# Pairing a nanobody loop with an exposed strand

An exposed β-strand poses a double chemical problem: its backbone needs hydrogen-bond partners in place of water, and the side chains beside it need a surface that fits them. The site on this gamma-butyrobetaine hydroxylase-like N-terminal domain-containing protein from Burkholderiaceae combines such a strand with a patch of proline and methionine. All structures and outcomes below are computed rather than measured, and real binding may differ.

Target sequence: MNAPEHVTIHAATERLSLTWRDGQTQWIDNATLRERCPCSTCRRLTHSGKAARIEPHLAIVDMQPMGYGVQIAFSDGHAQGIYPWDYLAGIA

Starting nanobody (VHH), numbered sequentially along its chain: QVQLVESGGGLVQPGGSLRLSCAASGRFASIDTINWVRQPPGKGLEWVSGISVSNDRTTYADSVEGRFTIIRDNDKKMVYLQMTSLKTEDTAVYYCAKGYRSRGVLILDYEGQGTQVTVSS

The two are predicted to dock like this:
């Protein structure tokens, strides 16, 4: 999956948008990104049936693209998640 | 923590001109570019233009190149979008966004309410 042309942080509405190279724009809530964090800690919680508690007004505080995906840091201090682009593309 | 505030929108006829302003205030982590993005009615967000804060290099979407000019005034901490030869498809809410580019991806961050541009006869 190719990287998007741009990724936009929408602080006022607490969402991320991705504009893919075909021109399509995808919107994902910050809470959904946090809930679906693919890091090993978050995957272990999901497999044990425990959802991460999502803090109200969760913000994205940093993003670091890594070729195949992006590392996202959140205002709750969680920054371990690296989201492959095709993983992001599959989030509804 | 809001860094950029847009103004200068309005109603203009096709072929007309309008200049949008983006006032920079406060401080944020490092940024590489200041950008204009727009959202036409009922459509997704569209990148329009950007200017590098380090060297004033400018970039434009194909749909606006030759008609729009992004200008930075460092002394006044202002960025402008000079729009000419406006078309009805330029109708949108325009936002000023901080940007940085890494590994071929432009990361944009905006917090303003935007400024409405309406191009109609």
């Amino acid at each position: 999956m190719n990287a998007p042309e741009h990724v936009t942080i929408h602080a006022a509405t607490e969402r991320l948008s991705l504009t893919w190279r075909d021109g399509q724009t995808q919107w994902i809530d910050n809470a959904t990104l946090r809930e679906r964090c693919p890091c090993s800690t978050c995957r272990r919680l999901t497999h044990s049936g425990k959802a991460a508690r999502i803090e109200p007004h969760l913000a994205i505080v940093d993003m670091q693209p890594m070729g195949y995906g992006v590392q996202i840091a959140f205002s709750d201090g969680h920054a371990q998640g690296i989201y492959p682009w095709d993983y992001l593309a599959g989030i509804a | 923590q809001v860094q950029l505030v847009e103004s200068g929108g309005g109603l203009v006829q096709p072929g007309g001109s309008l200049r949008l302003s983006c006032a920079a205030s406060g401080r944020f982590a490092s940024i590489d570019t200041i950008n204009w993005v727009r959202q036409p009615p009922g459509k997704g967000l569209e990148w329009v233009s950007g200017i590098s804060v380090s060297n004033d290099r400018t970039t434009y979407a194909d749909s606006v190149e030759g008609r729009f000019t992004i200008i930075r005034d460092n002394d006044k901490k202002m960025v402008y979008l000079q729009m000419t030869s406006l078309k009805t498809e330029d109708t949108a809410v325009y936002y000023c966004a901080k940007g940085y580019r890494s590994r071929g991806v432009l990361i944009l961050d905006y917090e303003g309410q935007g400024t409405q541009v309406t191009v109609s006869s």

Initially, binder L106, L108 and Y110 pair backbone to backbone with target E5, V7 and I9, while binder S102, R103, V105 and I107 gather around target P65. Each mutant is made from, and compared with, the best design so far, called the baseline.

## Y100N and Y110F

What happens when two binder tyrosines become asparagine and phenylalanine?

Computed binding goes down sharply, and the baseline stays. Binder Y100 hydrogen-bonds to the backbone of target M63, while Y110 rests against target T8 and H10 and hydrogen-bonds to H10. The mutant has no reliable bound arrangement. Asparagine's shorter reach or phenylalanine's missing hydroxyl could matter, but the two cannot be separated.

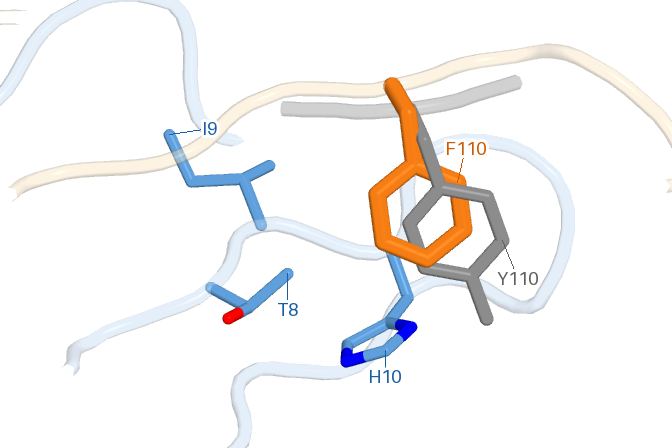
Y110F beside target T8, I9 and H10, with the old side chain gray, the new one orange and target residues blue. Dashes in these pictures mark polar contacts in a single prediction; the text follows the consensus of the predictions, so the two can differ.

## G104N and L108N

How does the loop respond to asparagine at both positions?

The pair is predicted to weaken binding greatly and is dropped. Binder G104 only grazes the target, whereas L108 lies across target H6 and T8, in the middle of the paired strand. Losing that nonpolar cover is a plausible cause, as is losing glycine's flexibility, but the mutant's placement is too uncertain to tell.

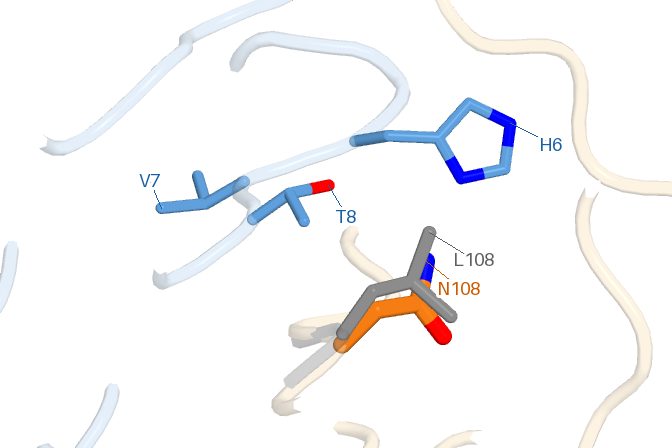
L108N with target H6, V7 and T8.

## Y100R and G104Q

What do arginine at 100 and glutamine at 104 do together?

Predicted binding is improved, and both enter the baseline. Binder position 100 trades its hydrogen bond to the target M63 backbone for one to Q64. Where glycine scarcely reached, Q104 touches target A3 and makes a backbone hydrogen bond to target R21. Binder R103 and V105 both leave target P65, so the gain may reflect a resettled loop.

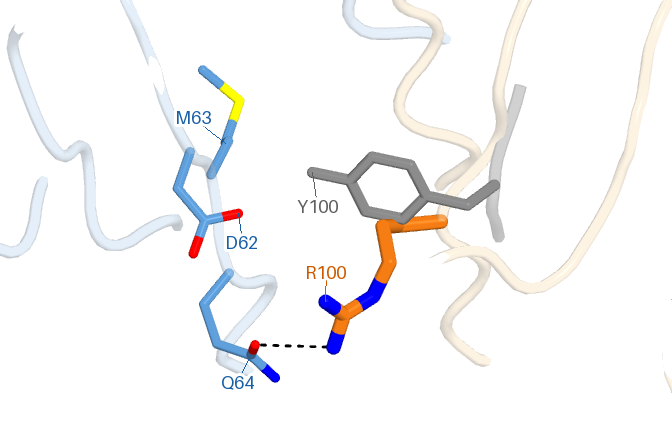
Y100R near target D62, M63 and Q64.

## L106Y and L108T

What if the strand's leucines become tyrosine and threonine?

The change is computed to be highly unfavorable, so the leucines stay. Both touch target H6 while their backbones pair with target E5, V7 and I9. No dependable complex emerges for the mutant. The leucines' shape may support that pairing, although either mutation could be responsible.

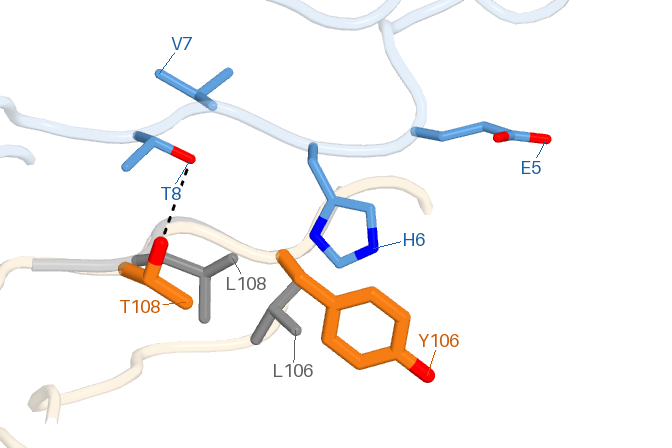
L106Y and L108T along target E5, H6, V7 and T8.

## S102V and Y110V

How does valine fare in place of both a small serine and a large tyrosine?

Computed binding goes up, and both valines are carried forward. Binder V102 meets target P65 as serine did, now with a nonpolar surface. V110 gives up target H10, keeps T8, and makes backbone hydrogen bonds with I9 and A11. Valine favors strand geometry, which may help extend the pairing, though neither mutation is tested alone.

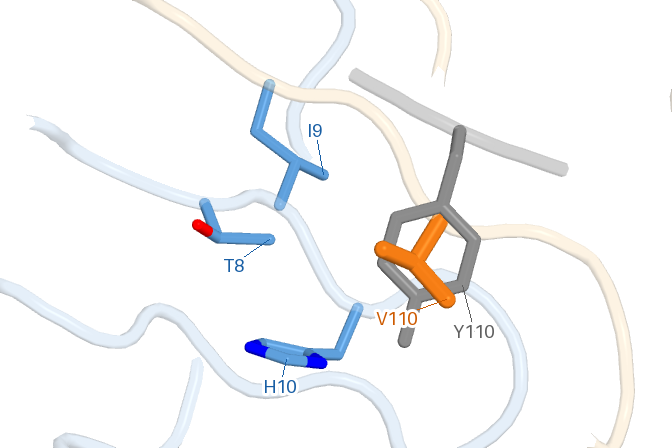
Y110V next to target T8, I9 and H10.

## R100L and V105A

What follows from removing the charge at 100 and trimming 105?

Predicted binding is greatly reduced, and neither mutation is kept. In this baseline, binder R100 forms a salt bridge with target D62 and a hydrogen bond to the M63 backbone, while V105 nestles among target V7, P65 and W85. Leucine's side chain cannot make those polar bonds and alanine fills less space. Either could explain why the mutant finds no convincing fit.

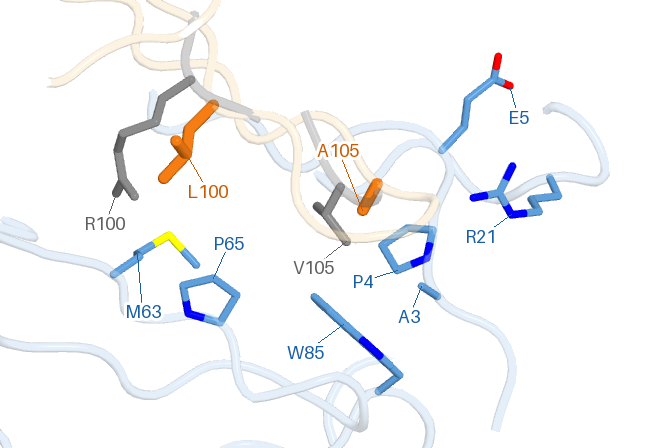
R100L and V105A with target residues including P4, M63, P65 and W85.

## D109R

What does reversing the charge at 109 do?

It is predicted to strengthen binding, and R109 joins the baseline. The binder's aspartate only brushes target I9, whereas arginine lies against it and hydrogen-bonds to the backbone of target I60. Its long hydrocarbon stem and hydrogen-donating tip probably suit this mix of nonpolar surface and exposed backbone.

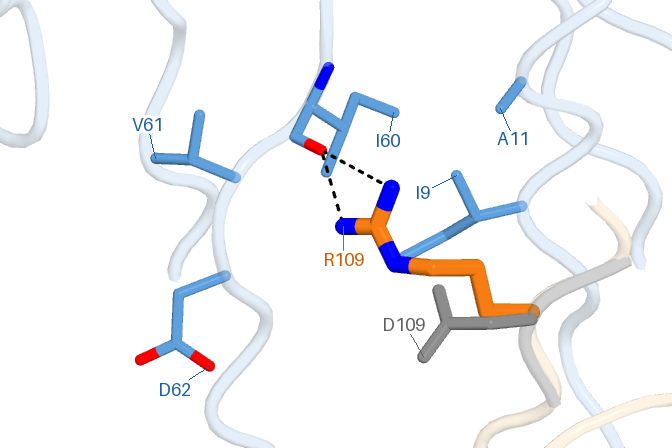
D109R among target I9, A11, I60, V61 and D62.

## R100V and R103W

What if two binder arginines give way to hydrophobic residues?

Computed binding goes down, so both arginines remain. V100 has no persistent target contact, forfeiting the bonds to D62 and M63. W103 touches target G67 in place of P65 and M66. Another loss accompanying the removal of R100 suggests that its polar contacts matter, but the tryptophan may contribute.

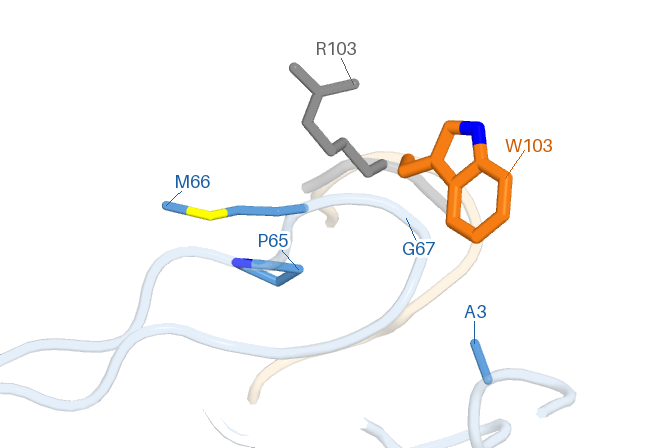
R103W with target A3, P65, M66 and G67.

## V105Y and R109I

How does a ring at 105 combine with isoleucine at 109?

Predicted binding is essentially unchanged, and the baseline stands. Binder Y105 reaches beyond target P65 to A3 and M66, hydrogen-bonding to the M66 backbone. However, I109 keeps target I9 without the bond to I60, and binder L106 loses its hold on target E5 and H6. Gains and losses may cancel.

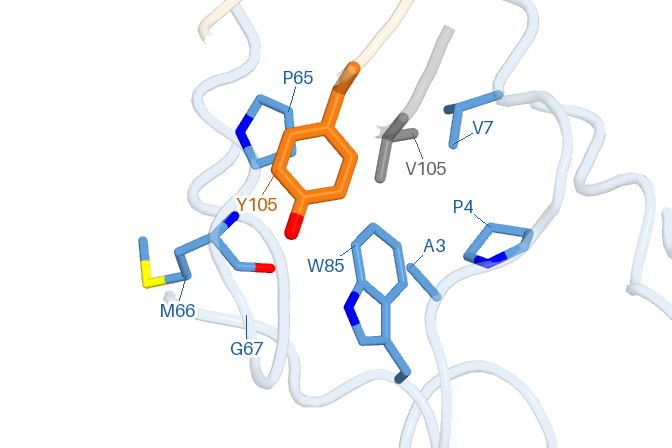
V105Y amid target residues including A3, P65, M66 and W85.

## A29S

What comes of adding a hydroxyl in the binder's first variable loop?

The mutation is computed to be favorable and is retained. Neither alanine nor serine here makes lasting contact with the target. Binder I107 gains a contact with target V7, which could reflect an indirect effect, but the contacts do not really explain the result.

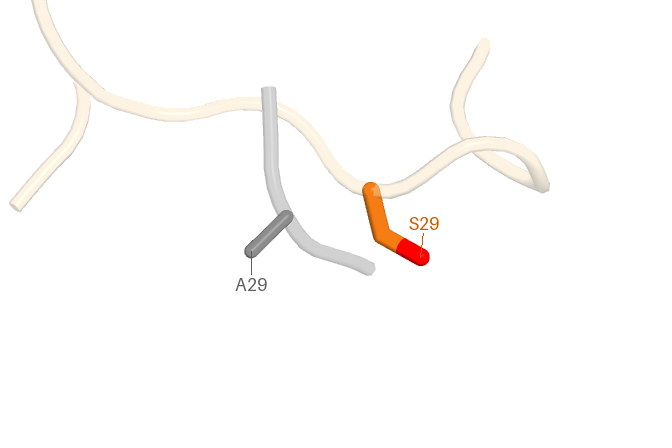
A29S, with no target residue close enough to be drawn.

## R103M

How does methionine compare with arginine at 103?

Computed binding holds about level, and R103 stays. Both binder side chains lie against target P65 and M66, suggesting that a flexible, largely nonpolar stem supplies this contact and the charge adds little.

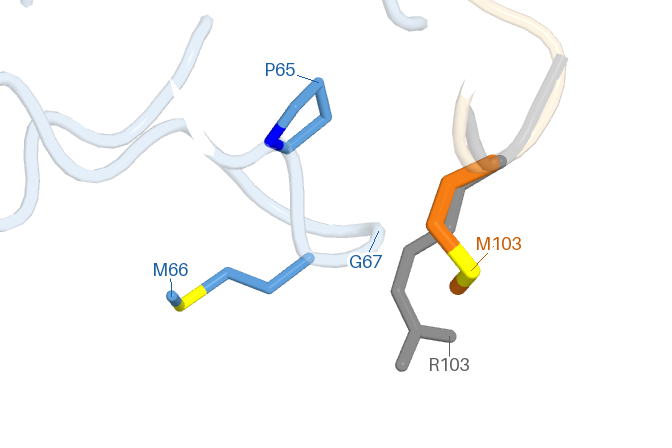
R103M beside target P65, M66 and G67.

## V102W

What does a much larger side chain do at 102?

It leaves predicted binding about the same and is not adopted. Tryptophan extends valine's contact with target P65 to M66 and G67, but binder R103 loses target M66, I107 loses P65 and V110 loses T8. The ring seems to redistribute contact without a net benefit.

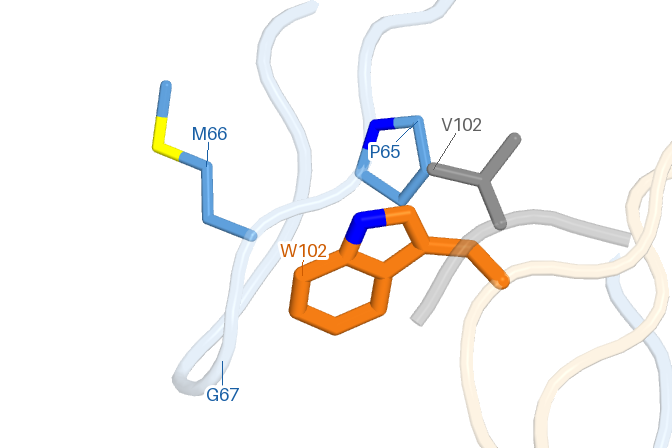
V102W near target P65, M66 and G67.

## V110I

What difference does one more carbon make at 110?

Predicted binding hardly moves, so valine remains. Like valine, the binder's isoleucine touches target T8 and pairs with the backbone of target I9 and A11. Both branch at the β-carbon, which may make them similarly suited to a strand.

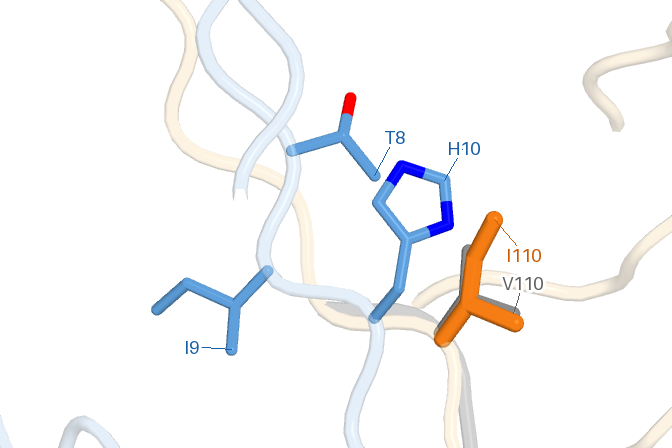
V110I alongside target T8, I9 and H10.

## Q104H and I107Y

What happens with aromatic rings at 104 and 107?

The pair is computed to be roughly neutral and is set aside. Binder position 104 only skims the target as either residue. Y107 keeps isoleucine's contacts with target V7 and P65 and adds V70 and W85, while binder R103 loses target M66. There appears to be room for a ring, without a clear reward.

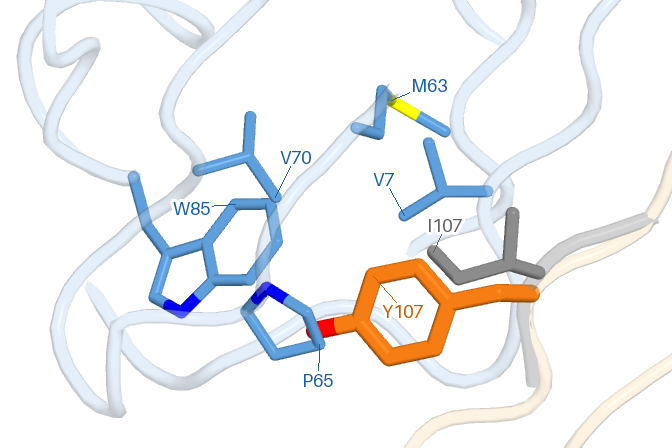
I107Y with target V7, M63, P65, V70 and W85.

## L106N

What if this leucine becomes a polar residue of similar size?

Computed binding goes down steeply, and leucine is kept. Binder N106 preserves the backbone pairing with target E5 and V7, still touches H6 and even hydrogen-bonds to it. That bond may not repay the cost of stripping water from an amide and losing leucine's nonpolar cover. Binder R101 also comes close to target R21, a possible source of repulsion.

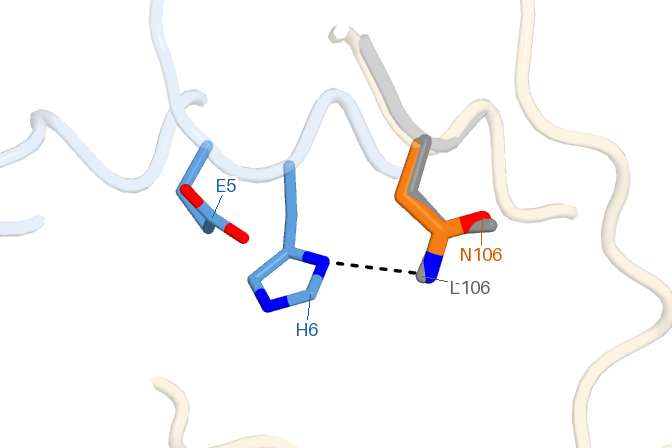
L106N next to target E5 and H6.

## V110M

How does a longer, unbranched side chain fare at 110?

It is predicted to weaken binding, so valine stays. Binder M110 retains target T8 and the backbone bonds with I9 and A11, and adds contact with H10. Binder L45 loses a backbone hydrogen bond to target T19, but that also happens with V110I. The contacts therefore leave the drop unexplained, though methionine's flexibility may carry a cost.

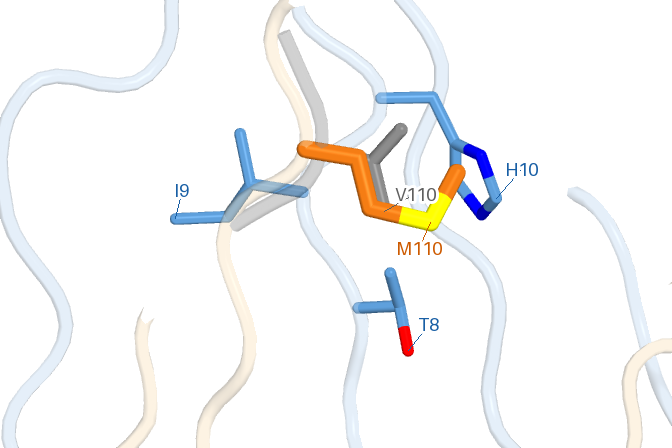
V110M beside target T8, I9 and H10.

## What this target wants from a binder

The best design carries A29S, Y100R, S102V, G104Q, D109R and Y110V. Its predicted binding is much improved over the start, and its interface is modelled with confidence.

Final sequence: QVQLVESGGGLVQPGGSLRLSCAASGRFSSIDTINWVRQPPGKGLEWVSGISVSNDRTTYADSVEGRFTIIRDNDKKMVYLQMTSLKTEDTAVYYCAKGRRVRQVLILRVEGQGTQVTVSS

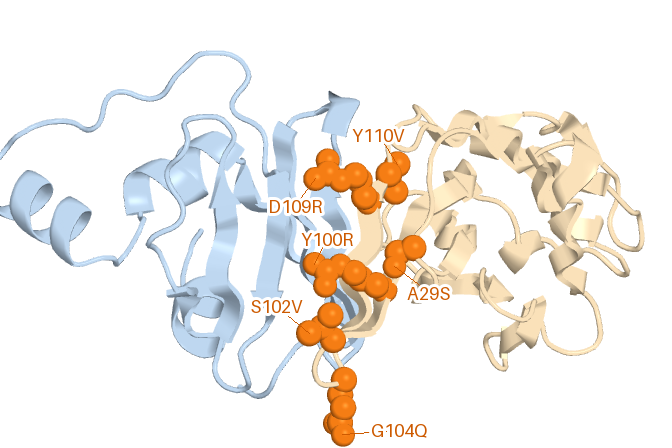
The final complex, with the target pale blue, the binder pale orange and side chains that differ from the start as orange spheres.

The predictions favor a binder strand whose positions 106, 108 and 110 pair with the target backbone from E5 to A11. They favor leucine at 106 over target H6, and valine or isoleucine at 110 beside target T8. Leucine also looks preferable at 108, though that evidence comes only from double mutants.

Beside the strand, they favor arginine at 109, reaching the target I60 backbone, and probably at 100, reaching target D62 and M63. Binder positions 102, 103, 105 and 107 supply nonpolar surface around target P65, where larger aromatic residues bring no clear computed gain in the combinations tried. Serine at 29 is favored for reasons that remain unclear.

The predictions argue against asparagine at 106, methionine at 110 and, less directly, leucine or valine at 100. Above all, they discourage trading the strand's leucines for polar side chains, even when the trade offers a new hydrogen bond.